The target is a DUF1934 domain-containing protein from Lactobacillaceae.

Target sequence: MSATNNERPVSVKLQTTIHQDGDKETFTFTETGTLVEMNGTAYLRYTEHQAGFETPVTFKVRPNGEVSLKRSGESATHLRFMADQTIPTRYTTAQGSMLLDVQTTTLSANVADSFDSGIVEIAYSLLTGETILGDYTLRLEFNVN

Starting antibody heavy (HC) and light (LC) variable domains, each numbered sequentially: VH: EVQLQQSGPVLVKPGASVKISCKASGYTEDSNTMHWVRQSNGKSLEWIGRINTNSGSASYKHNFKDKASLTVDKSSSTAYMELHSLTSEDSAVYYCARGVFDYWGQGTTLTVSS VL: QAVVTQESALTTSPGETVTLTCRSSTGAFTYDQRVNWVQEKPDHLFTGLIAGRTNRLPGVPARFSGSLIGDKAALTITGAQTEDEAIYFCALRGLIPNVFGGGTKLTVL

This is the structural model for those sequences.
């Protein structure tokens, strides 16, 4: 019996809006990948394509309400979100790596009991110390094919 | 049209402090960030830091944390940069620039000479 | 610390297409890397051209375009004009710091 019975093809749309330095920019990815459910946790795995780069992504929604977004590769990031919490992380960019706090201001995760669809919406800020460096909104929609 | 008007050129002795102003006019309410940048001998540009003009919250490049202090006076739409403990290596033209570096002040020449 | 590298000088002719490049010492750009392009004309006259990744700022002529390809950011001038003779800086926008390149002197003959 194949272990792939847990793997389901999924369509993912991720939209992130960045407000920084008086500027607003929206990034949108529409990708296909796989969904795995394990112990109430949804794992979405897909690859983002932009400017000739491919970035592996794992998006996770846990039953306790924690959401995480991990981007692997040359500029690796691992953002963890929990309603009304601030969670430290290492943030890696072309300018280098730094320790930042991820402050979640709102989090809504609406995942079907069957895990065949969901909408996750998050508003958060990135901080160093008490200084806000940028404000973000993130919306991920997924549907199993 | 957005205009950024900076204070005039400054000549000081080593060890002094100076305060450079940048008055914004004609801007839209979309931008709340003011950057400070210096241009030293020739053409190189060095980012110093930025300030949120609404909250007054500032962040700095690491090597400028003890050199520069950024403030803002919202009532006059004026941003300030104070430079401390000046040496001849701080001689440069200093600029303010809005948000996405779209509009720049005319520059303030700072000369530190014994 | 990132070092941002640009060509020191380029020469073109009116009507030609020229591309200026900008590279980071830390390697390829991520999806969220924003690169600004700024023009310096004589007497320290600075004007923004490109913000974000490819967004031309208001009032900037359509001949200017920005792109990100591999480990490079590029400013392309399609049909260069004599008034485009200037120094062009790229800036890698980050949370902290923003990092400028050394500038490219463009000569239009």
């Amino acid at each position: 019996m194949s272990a792939t019975n847990n793997e389901r093809p999924v369509s993912v749309k991720l939209q992130t809006t960045i407000h920084q330095d008086g500027d607003k920019e929206t990034f949108t990815f529409t990708e296909t990948g796989t969904l795995v459910e394990m112990n109430g946790t949804a794992y979405l795995r897909y690859t983002e394509h932009q400017a000739g780069f491919e970035t592996p992504v794992t998006f996770k929604v846990r039953p306790n309400g924690e959401v995480s977004l991990k981007r692997s590769g040359e500029s690796a990031t691992h953002l963890r979100f929990m309603a009304d919490q601030t969670i430290p992380t290492r943030y890696t960019t072309a300018q280098g790596s730094m320790l930042l706090d991820v402050q979640t201001t709102t989090l809504s995760a609406n995942v079907a009991d069957s895990f065949d669809s969901g909408i996750v919406e998050i508003a958060y800020s990135l901080l160093t110390g008490e200084t806000i460096l940028g404000d973000y909104t993130l919306r991920l929609e997924f549907n199993v094919n | 049209e957005v205009q950024l008007q900076q204070s005039g050129p400054v000549l000081v002795k080593p060890g002094a402090s100076v305060k450079i102003s940048c008055k914004a006019s004609g801007y839209t309410e979309d931008s709340n960030t003011m950057h400070w940048v210096r241009q030293s001998n020739g053409k190189s540009l060095e980012w110093i830091g930025r300030i949120n003009t609404n909250s007054g919250s500032a962040s700095y490049k690491h090597n400028f944390k003890d050199k520069a202090s950024l403030t803002v006076d919202k009532s006059s739409s004026t941003a300030y940069m104070e430079l401390h403990s000046l040496t001849s290596e701080d001689s440069a033209v200093y600029y303010c620039a809005r948000g996405v570096f779209d509009y720049w002040g005319q520059g303030t020449t700072l000369t530190v000479s014994s | 610390q990132a070092v941002v590298t640009q060509e020191s000088a380029l020469t073109t002719s009116p009507g030609e297409t020229v591309t200026l490049t900008c590279r980071s010492s830390t390697g390829a750009f991520t999806y969220d890397q924003r690169v600004n392009w700024v023009q310096e004309k004589p007497d320290h006259l600075f004007t923004g051209l490109i913000a974000g990744r490819t967004n031309r700022l208001p009032g900037v002529p359509a001949r200017f375009s920005g792109s990100l390809i591999g480990d490079k950011a590029a400013l392309t001038i399609t049909g260069a004009q004599t008034e485009d003779e200037a120094i062009y800086f790229c800036a890698l926008r980050g949370l902290i710091p923003n990092v400028f390149g050394g500038g490219t002197k463009l000569t239009v003959l």

All structures and binding outcomes here are computed, not measured.

How does the mutant HC p.Thr33Asn/LC p.Thr30Ser/LC p.Gln33Tyr compare with the starting baseline?

Prediction: The modelled interface deteriorates. HC Asn33 and LC Tyr33 hydrogen-bond to target Asp21 and Gln95, respectively, but give up packing on target Asp21 and Ala94. LC position 30 remains peripheral. Losses elsewhere, including the LC Gly94 backbone bond to target Gln20, may outweigh the new bonds.

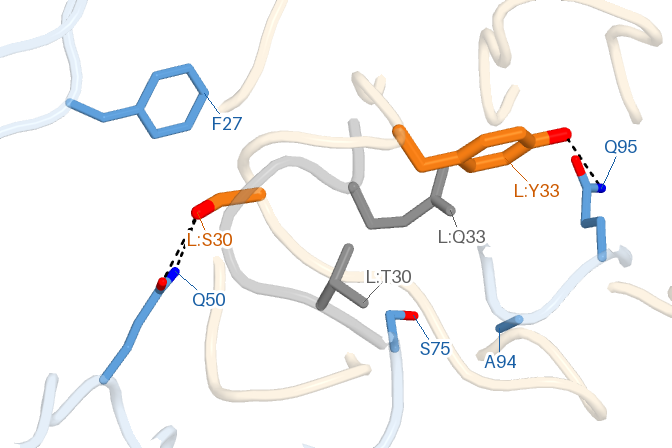
LC p.Gln33Tyr/LC p.Thr30Ser, with old side chains gray, new ones orange, and target Phe27, Gln50, Ser75, Ala94 and Gln95 blue. Here and below, any dashes link polar atoms that lie close in one sampled model; the text counts only contacts that most of the models share.

What does HC p.Asn32Tyr/HC p.Thr33Ala do in CDR-H1?

Prediction: Predicted affinity is higher, and this mutant becomes the baseline. HC Asn32 has no steady contact, whereas tyrosine packs on target Gly22, whose lack of a side chain plausibly lets a ring lie close. HC Ala33 preserves the packing on target Asp21.

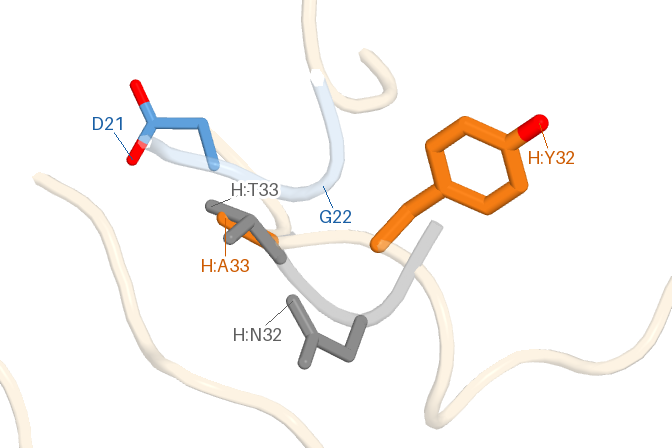
HC p.Asn32Tyr/HC p.Thr33Ala beside target Asp21 and Gly22.

What follows from LC p.Phe29Leu/LC p.Gly52Thr?

Prediction: Predicted affinity is much lower. LC Leu29 only grazes target Phe53, and LC Thr52 in CDR-L2 packs on target Glu25, which glycine merely brushes. These contacts do not explain the drop; the replacements may disturb the loops' shapes.

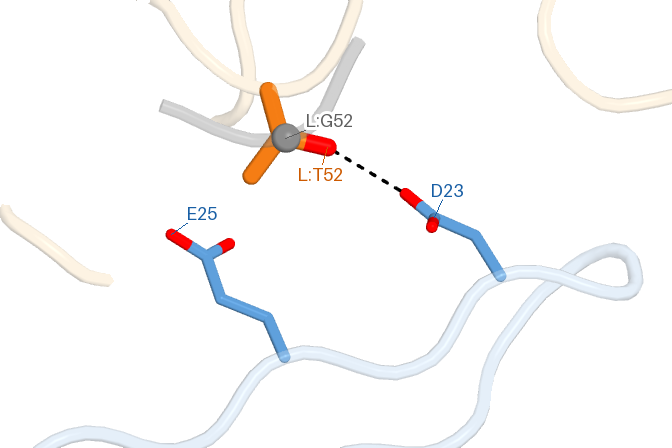
LC p.Gly52Thr near target Asp23 and Glu25.

How does LC p.Arg34Tyr/LC p.Ile96Val fare?

Prediction: The modelled interface deteriorates sharply, leaving no reliable binding pose. In the baseline, LC Arg34 in CDR-L1 hydrogen-bonds to target Gln20, and LC Ile96 in CDR-L3 rests on target Leu133. Tyrosine lacks arginine's charge and flexibility, while valine shortens a hydrophobic side chain; either could contribute.

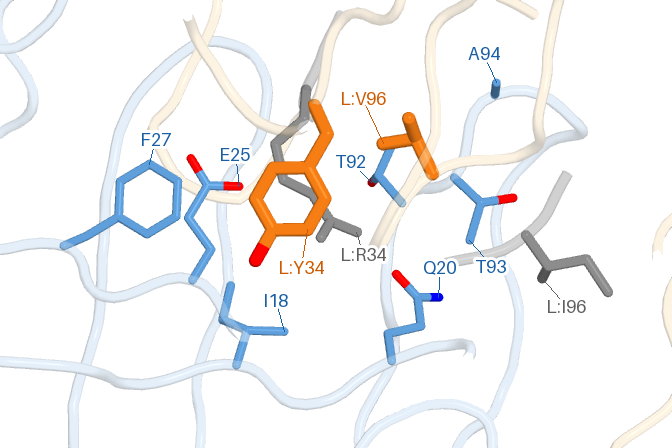
LC p.Arg34Tyr/LC p.Ile96Val overlaid on the baseline pose, with target Ile18, Gln20, Glu25, Phe27 and Ala94.

What is the effect of HC p.Val100Ser/LC p.Arg53His?

Prediction: The modelled interface improves, so both replacements are carried forward. Where valine packs on target Asp23, HC Ser100 in CDR-H3 hydrogen-bonds to it, and a hydroxyl is a natural partner for a carboxylate. LC His53 keeps arginine's packing on target Phe27. HC His35 also gains a bond to target Asp21, and LC Arg34 reaches target Ile18.

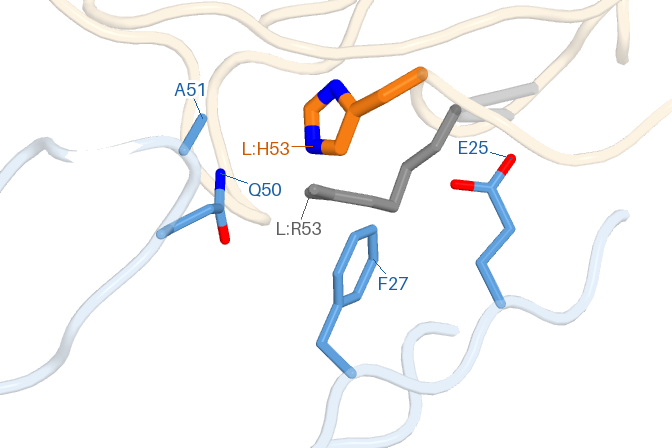
LC p.Arg53His with target Glu25, Phe27, Gln50 and Ala51.

Where does HC p.Phe101Tyr/LC p.Tyr31Ile/LC p.Asp32Asn stand against the baseline?

Prediction: Predicted affinity is higher, making this the new baseline. In CDR-L1, LC Ile31 loses tyrosine's contacts with target Arg71 but still packs on target Thr16, Ile18, Phe27 and Tyr136. LC Asn32 keeps packing on target Tyr91 and bonding to target Tyr136, though the bond to the former goes. Neither residue at HC position 101 makes steady contact. The contacts alone do not explain the gain, but this largely hydrophobic patch may prefer less polar, uncharged partners.

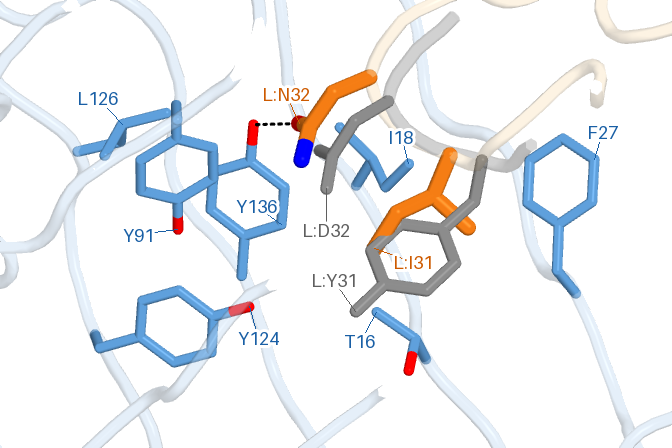
LC p.Tyr31Ile/LC p.Asp32Asn among target Thr16, Ile18, Phe27, Tyr91 and Tyr136.

What happens with LC p.Gly27Ser/LC p.Gly94Ser?

Prediction: Predicted affinity is lower. LC position 27 stays marginal, and LC Ser94 retains the backbone bond to target Gln20. However, LC Ile31 leaves target Ile18, LC Asn32 loses its bond to target Tyr136, and LC Arg93 loses its salt bridge to target Glu25. The glycines may permit loop shapes that position these neighbours.

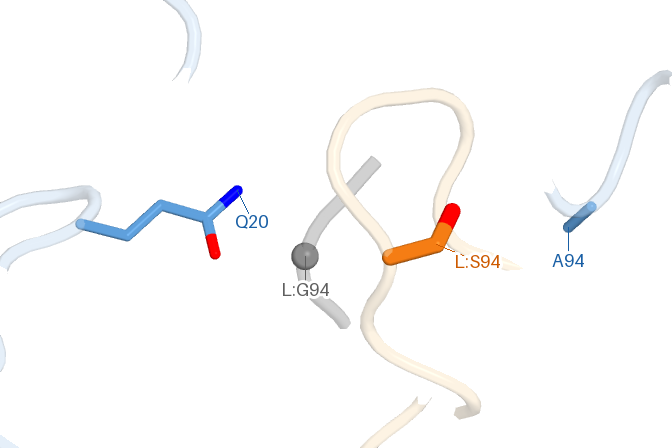
LC p.Gly94Ser beside target Gln20 and Ala94.

How does the model respond to HC p.Tyr32Leu/HC p.Gly99Asn/LC p.Gly94Phe?

Prediction: The modelled interface deteriorates. HC Leu32 only skims target Gly22, while HC Asn99 now packs on target Asp21 and Gly22. LC Phe94 keeps the backbone bond to target Gln20 without adding a contact. HC Ala33 and His35 both lose hydrogen bonds to target Asp21, suggesting a poorer seat for this target loop.

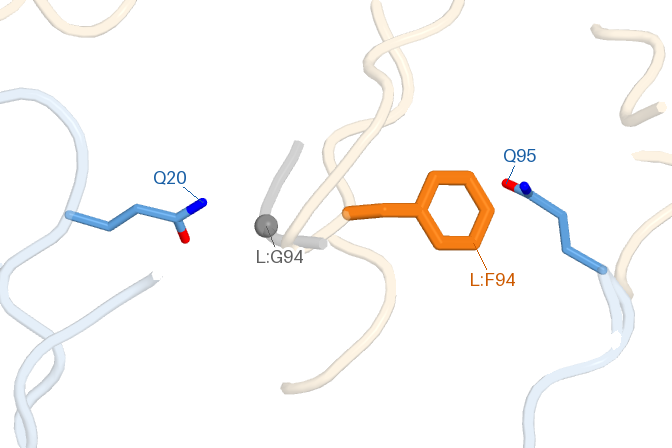
LC p.Gly94Phe beside target Gln20 and Gln95.

What comes of LC p.Ile31Gly/LC p.Gly52Asp/LC p.Leu95Ala?

Prediction: Predicted affinity falls steeply, and the complex cannot be modelled with confidence. The mutant removes the LC Ile31 side chain from its hydrophobic patch and trims LC Leu95, which packs on target Tyr91, Thr93 and Leu100. LC Asp52 also brings negative charge near target Glu25. Any of these could be responsible.

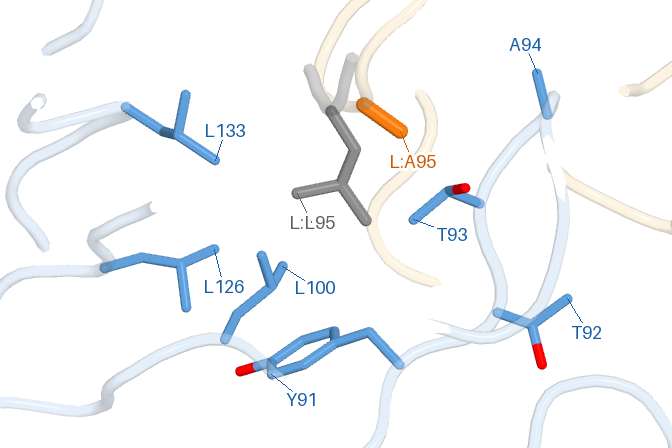
LC p.Leu95Ala overlaid on the baseline pose, with target Tyr91, Thr93, Leu100, Leu126 and Leu133.

What is expected of HC p.Ser57Gly/LC p.Arg34Gly?

Prediction: The modelled interface deteriorates severely, with no dependable pose. Glycine cannot replace the hydroxyl of HC Ser57 in CDR-H2, the likely source of a bond to target Thr131. The greater loss is probably LC Arg34, which in the baseline packs on target Ile18, Glu25 and Phe27, hydrogen-bonds to target Gln20 and forms a salt bridge with target Glu25.

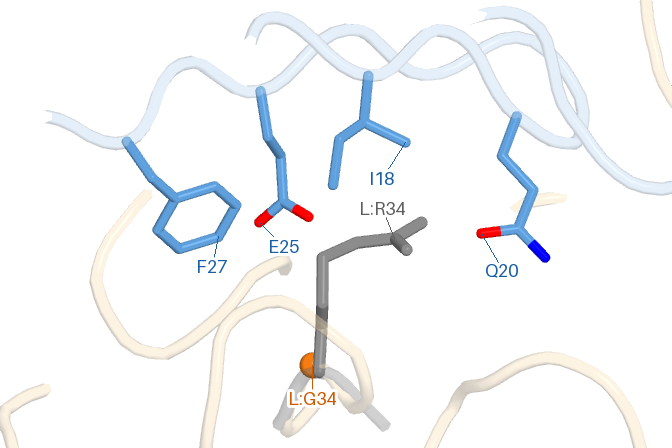
LC p.Arg34Gly with target Ile18, Gln20, Glu25 and Phe27.

How does LC p.Leu95Phe/LC p.Ile96Leu affect CDR-L3?

Prediction: Predicted affinity is lower. LC Phe95 keeps target Tyr91 and Leu100 but trades target Thr93 for Leu126 and Leu133, while LC position 96 shifts from target Leu133 to Tyr91. LC Ala2 loses its hold on target Ala94, and LC Ile31 leaves target Ile18. The larger ring may fill its site at the expense of the surrounding fit.

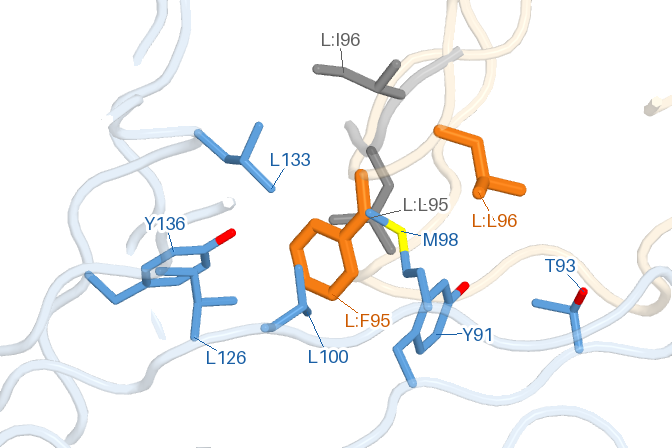
LC p.Leu95Phe/LC p.Ile96Leu among target Tyr91, Thr93, Leu100, Leu126 and Leu133.

What results from HC p.Arg50Glu/LC p.Ala28Tyr?

Prediction: Predicted affinity is far lower. The salt bridge from HC Arg50 in CDR-H2 to target Asp21 gives way to two nearby negative charges, and HC Tyr32, Ala33 and His35 lose contacts with that target loop. LC Tyr28 keeps target Phe53 and adds contacts with target Glu74 and Thr55, but repulsion probably dominates.

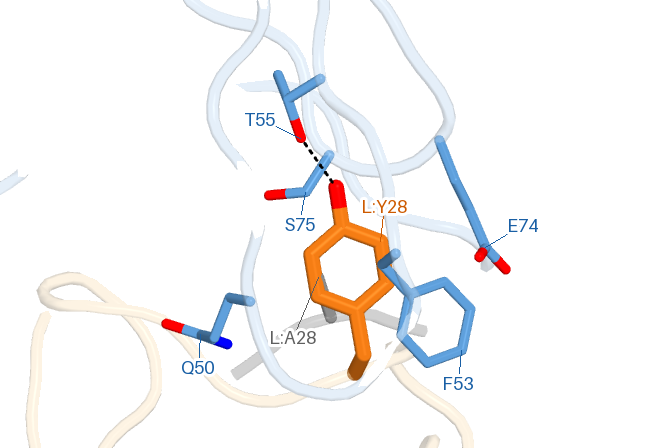
LC p.Ala28Tyr near target Phe53, Thr55 and Glu74.

How does HC p.Ser31Arg/LC p.Thr26Asp/LC p.Ile96Ser compare?

Prediction: Predicted affinity is essentially unchanged, and the baseline stays. HC position 31 still only brushes target Asp21 and Gly22. Previously marginal, LC position 26 now packs on and hydrogen-bonds to target Gln95. This may offset LC Ser96 giving up target Leu133 and the lost links to target Ala94 and Tyr136.

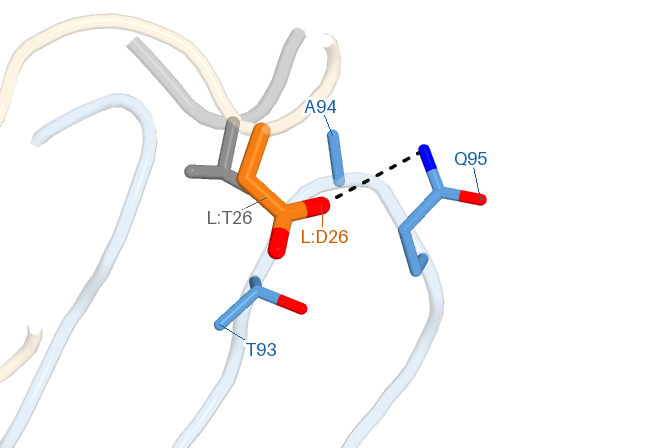
LC p.Thr26Asp beside target Thr93, Ala94 and Gln95.

What does HC p.Arg50Tyr/LC p.Leu95Ser do?

Prediction: The modelled interface deteriorates greatly, and no trustworthy pose emerges. Tyrosine cannot supply the charge that HC Arg50 offers target Asp21, and small, polar LC Ser95 seems ill suited to replace leucine against target Tyr91 and Leu100. Their separate costs are unknown.

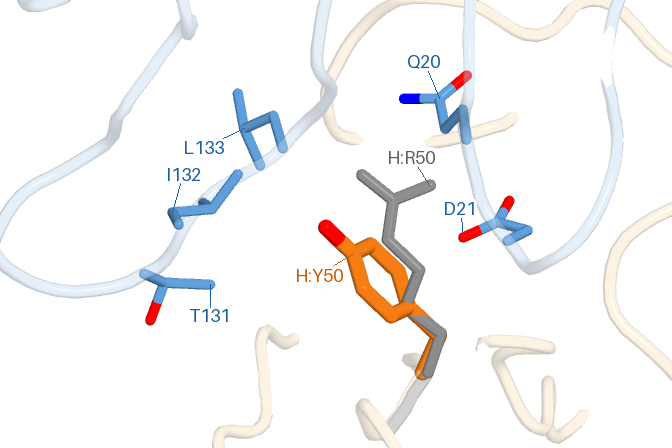
HC p.Arg50Tyr overlaid on the baseline pose, with target Gln20, Asp21, Thr131 and Leu133.

What is the outcome of HC p.Ser100Met/LC p.Arg93Ile?

Prediction: The modelled interface holds about level, so the baseline is retained. LC Ile93 forfeits arginine's salt bridges to target Asp21, Asp23 and Glu25, and HC Met100 packs on target Asp23 in place of a backbone bond. New LC contacts with target Thr93 and Gln95 may compensate, or those salt bridges may be worth little once the cost of displacing water is paid.

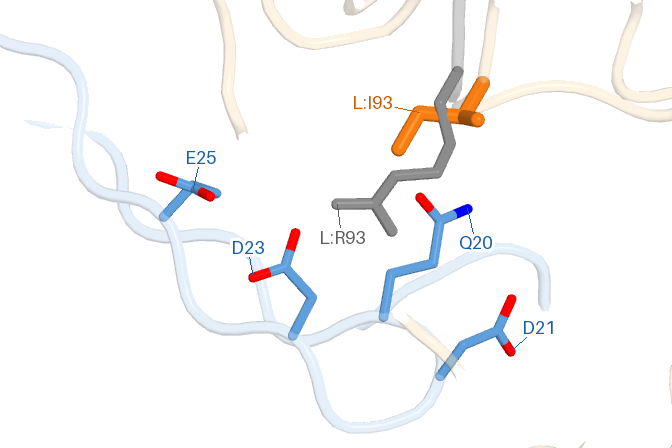
LC p.Arg93Ile with target Gln20, Asp21, Asp23 and Glu25.

How does HC p.Tyr32Trp/LC p.Arg93Gln fare?

Prediction: Predicted affinity is lower. HC Trp32 only grazes target Gly22 and its neighbours, and LC Gln93 forms none of arginine's salt bridges. HC His35 loses its bond to target Asp21, and LC Arg34 its salt bridge to target Glu25. Since the previous mutant tolerates losing LC Arg93, the bulky tryptophan is a plausible cause, though unproven.

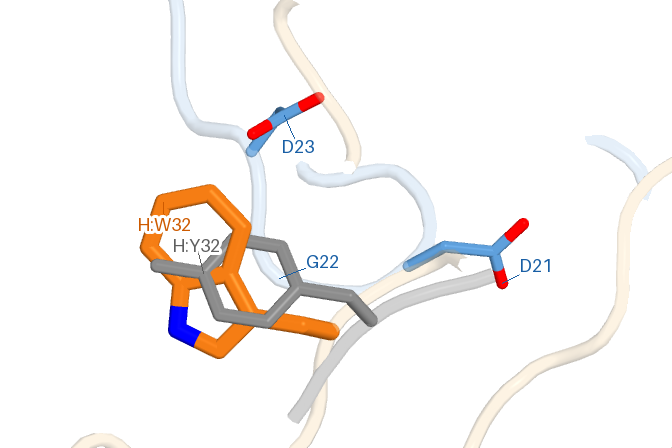
HC p.Tyr32Trp beside target Asp21, Gly22 and Asp23.

What follows from HC p.Tyr32Val/LC p.Arg34Lys?

Prediction: The modelled interface deteriorates markedly. HC Val32 still packs on target Gly22, and LC Lys34 keeps arginine's contacts except that with target Ile18. However, hydrogen bonds from HC Ala33 and His35 to target Asp21, and from LC Ala2 to target Ala94, disappear. These losses only partly explain so large a drop; side-chain shape may matter as well as charge.

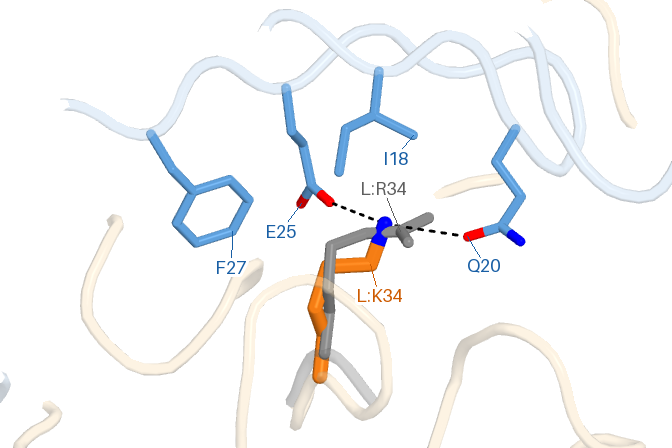
LC p.Arg34Lys with target Ile18, Gln20, Glu25 and Phe27.

The best design overall carries HC p.Asn32Tyr/HC p.Thr33Ala/HC p.Val100Ser/HC p.Phe101Tyr/LC p.Tyr31Ile/LC p.Asp32Asn/LC p.Arg53His. Its interface is confidently modelled, and its predicted affinity is far higher than the starting antibody's.

Final sequence: VH: EVQLQQSGPVLVKPGASVKISCKASGYTEDSYAMHWVRQSNGKSLEWIGRINTNSGSASYKHNFKDKASLTVDKSSSTAYMELHSLTSEDSAVYYCARGSYDYWGQGTTLTVSS VL: QAVVTQESALTTSPGETVTLTCRSSTGAFTINQRVNWVQEKPDHLFTGLIAGHTNRLPGVPARFSGSLIGDKAALTITGAQTEDEAIYFCALRGLIPNVFGGGTKLTVL

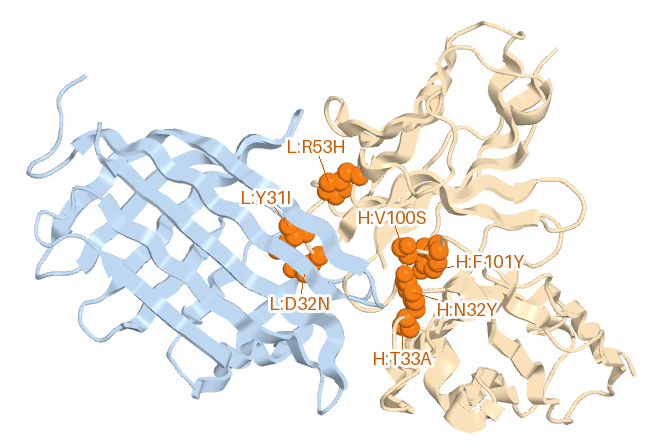
The whole final complex, with the target pale blue, the binder pale orange and side chains that differ from the start as orange spheres.

Because every mutant combines replacements, preferences at single positions are inferences. Around the acidic target stretch from Gln20 to Glu25, the predictions favor arginine at HC 50 for target Asp21 and at LC 34 for target Gln20 and Glu25. Every mutant replacing either has much lower predicted affinity, even with lysine at LC 34. They also favor tyrosine at HC 32 against target Gly22, small alanine at HC 33, and hydrogen bonding from HC His35 to target Asp21. Serine suits HC 100 beside target Asp23, though methionine appears tolerable.

On the hydrophobic surfaces, the predictions favor isoleucine at LC 31 against target Ile18, Phe27 and Tyr136, neutral asparagine at LC 32, histidine at LC 53 against target Phe27, and leucine at LC 95 against target Tyr91 and Leu100. HC 31 and LC 26, 93 and 96 appear more forgiving. The changes to avoid are negative charge beside target Asp21 or Glu25, shrinking LC Ile31, resizing LC Leu95, and adding side chains at LC Gly52 or Gly94.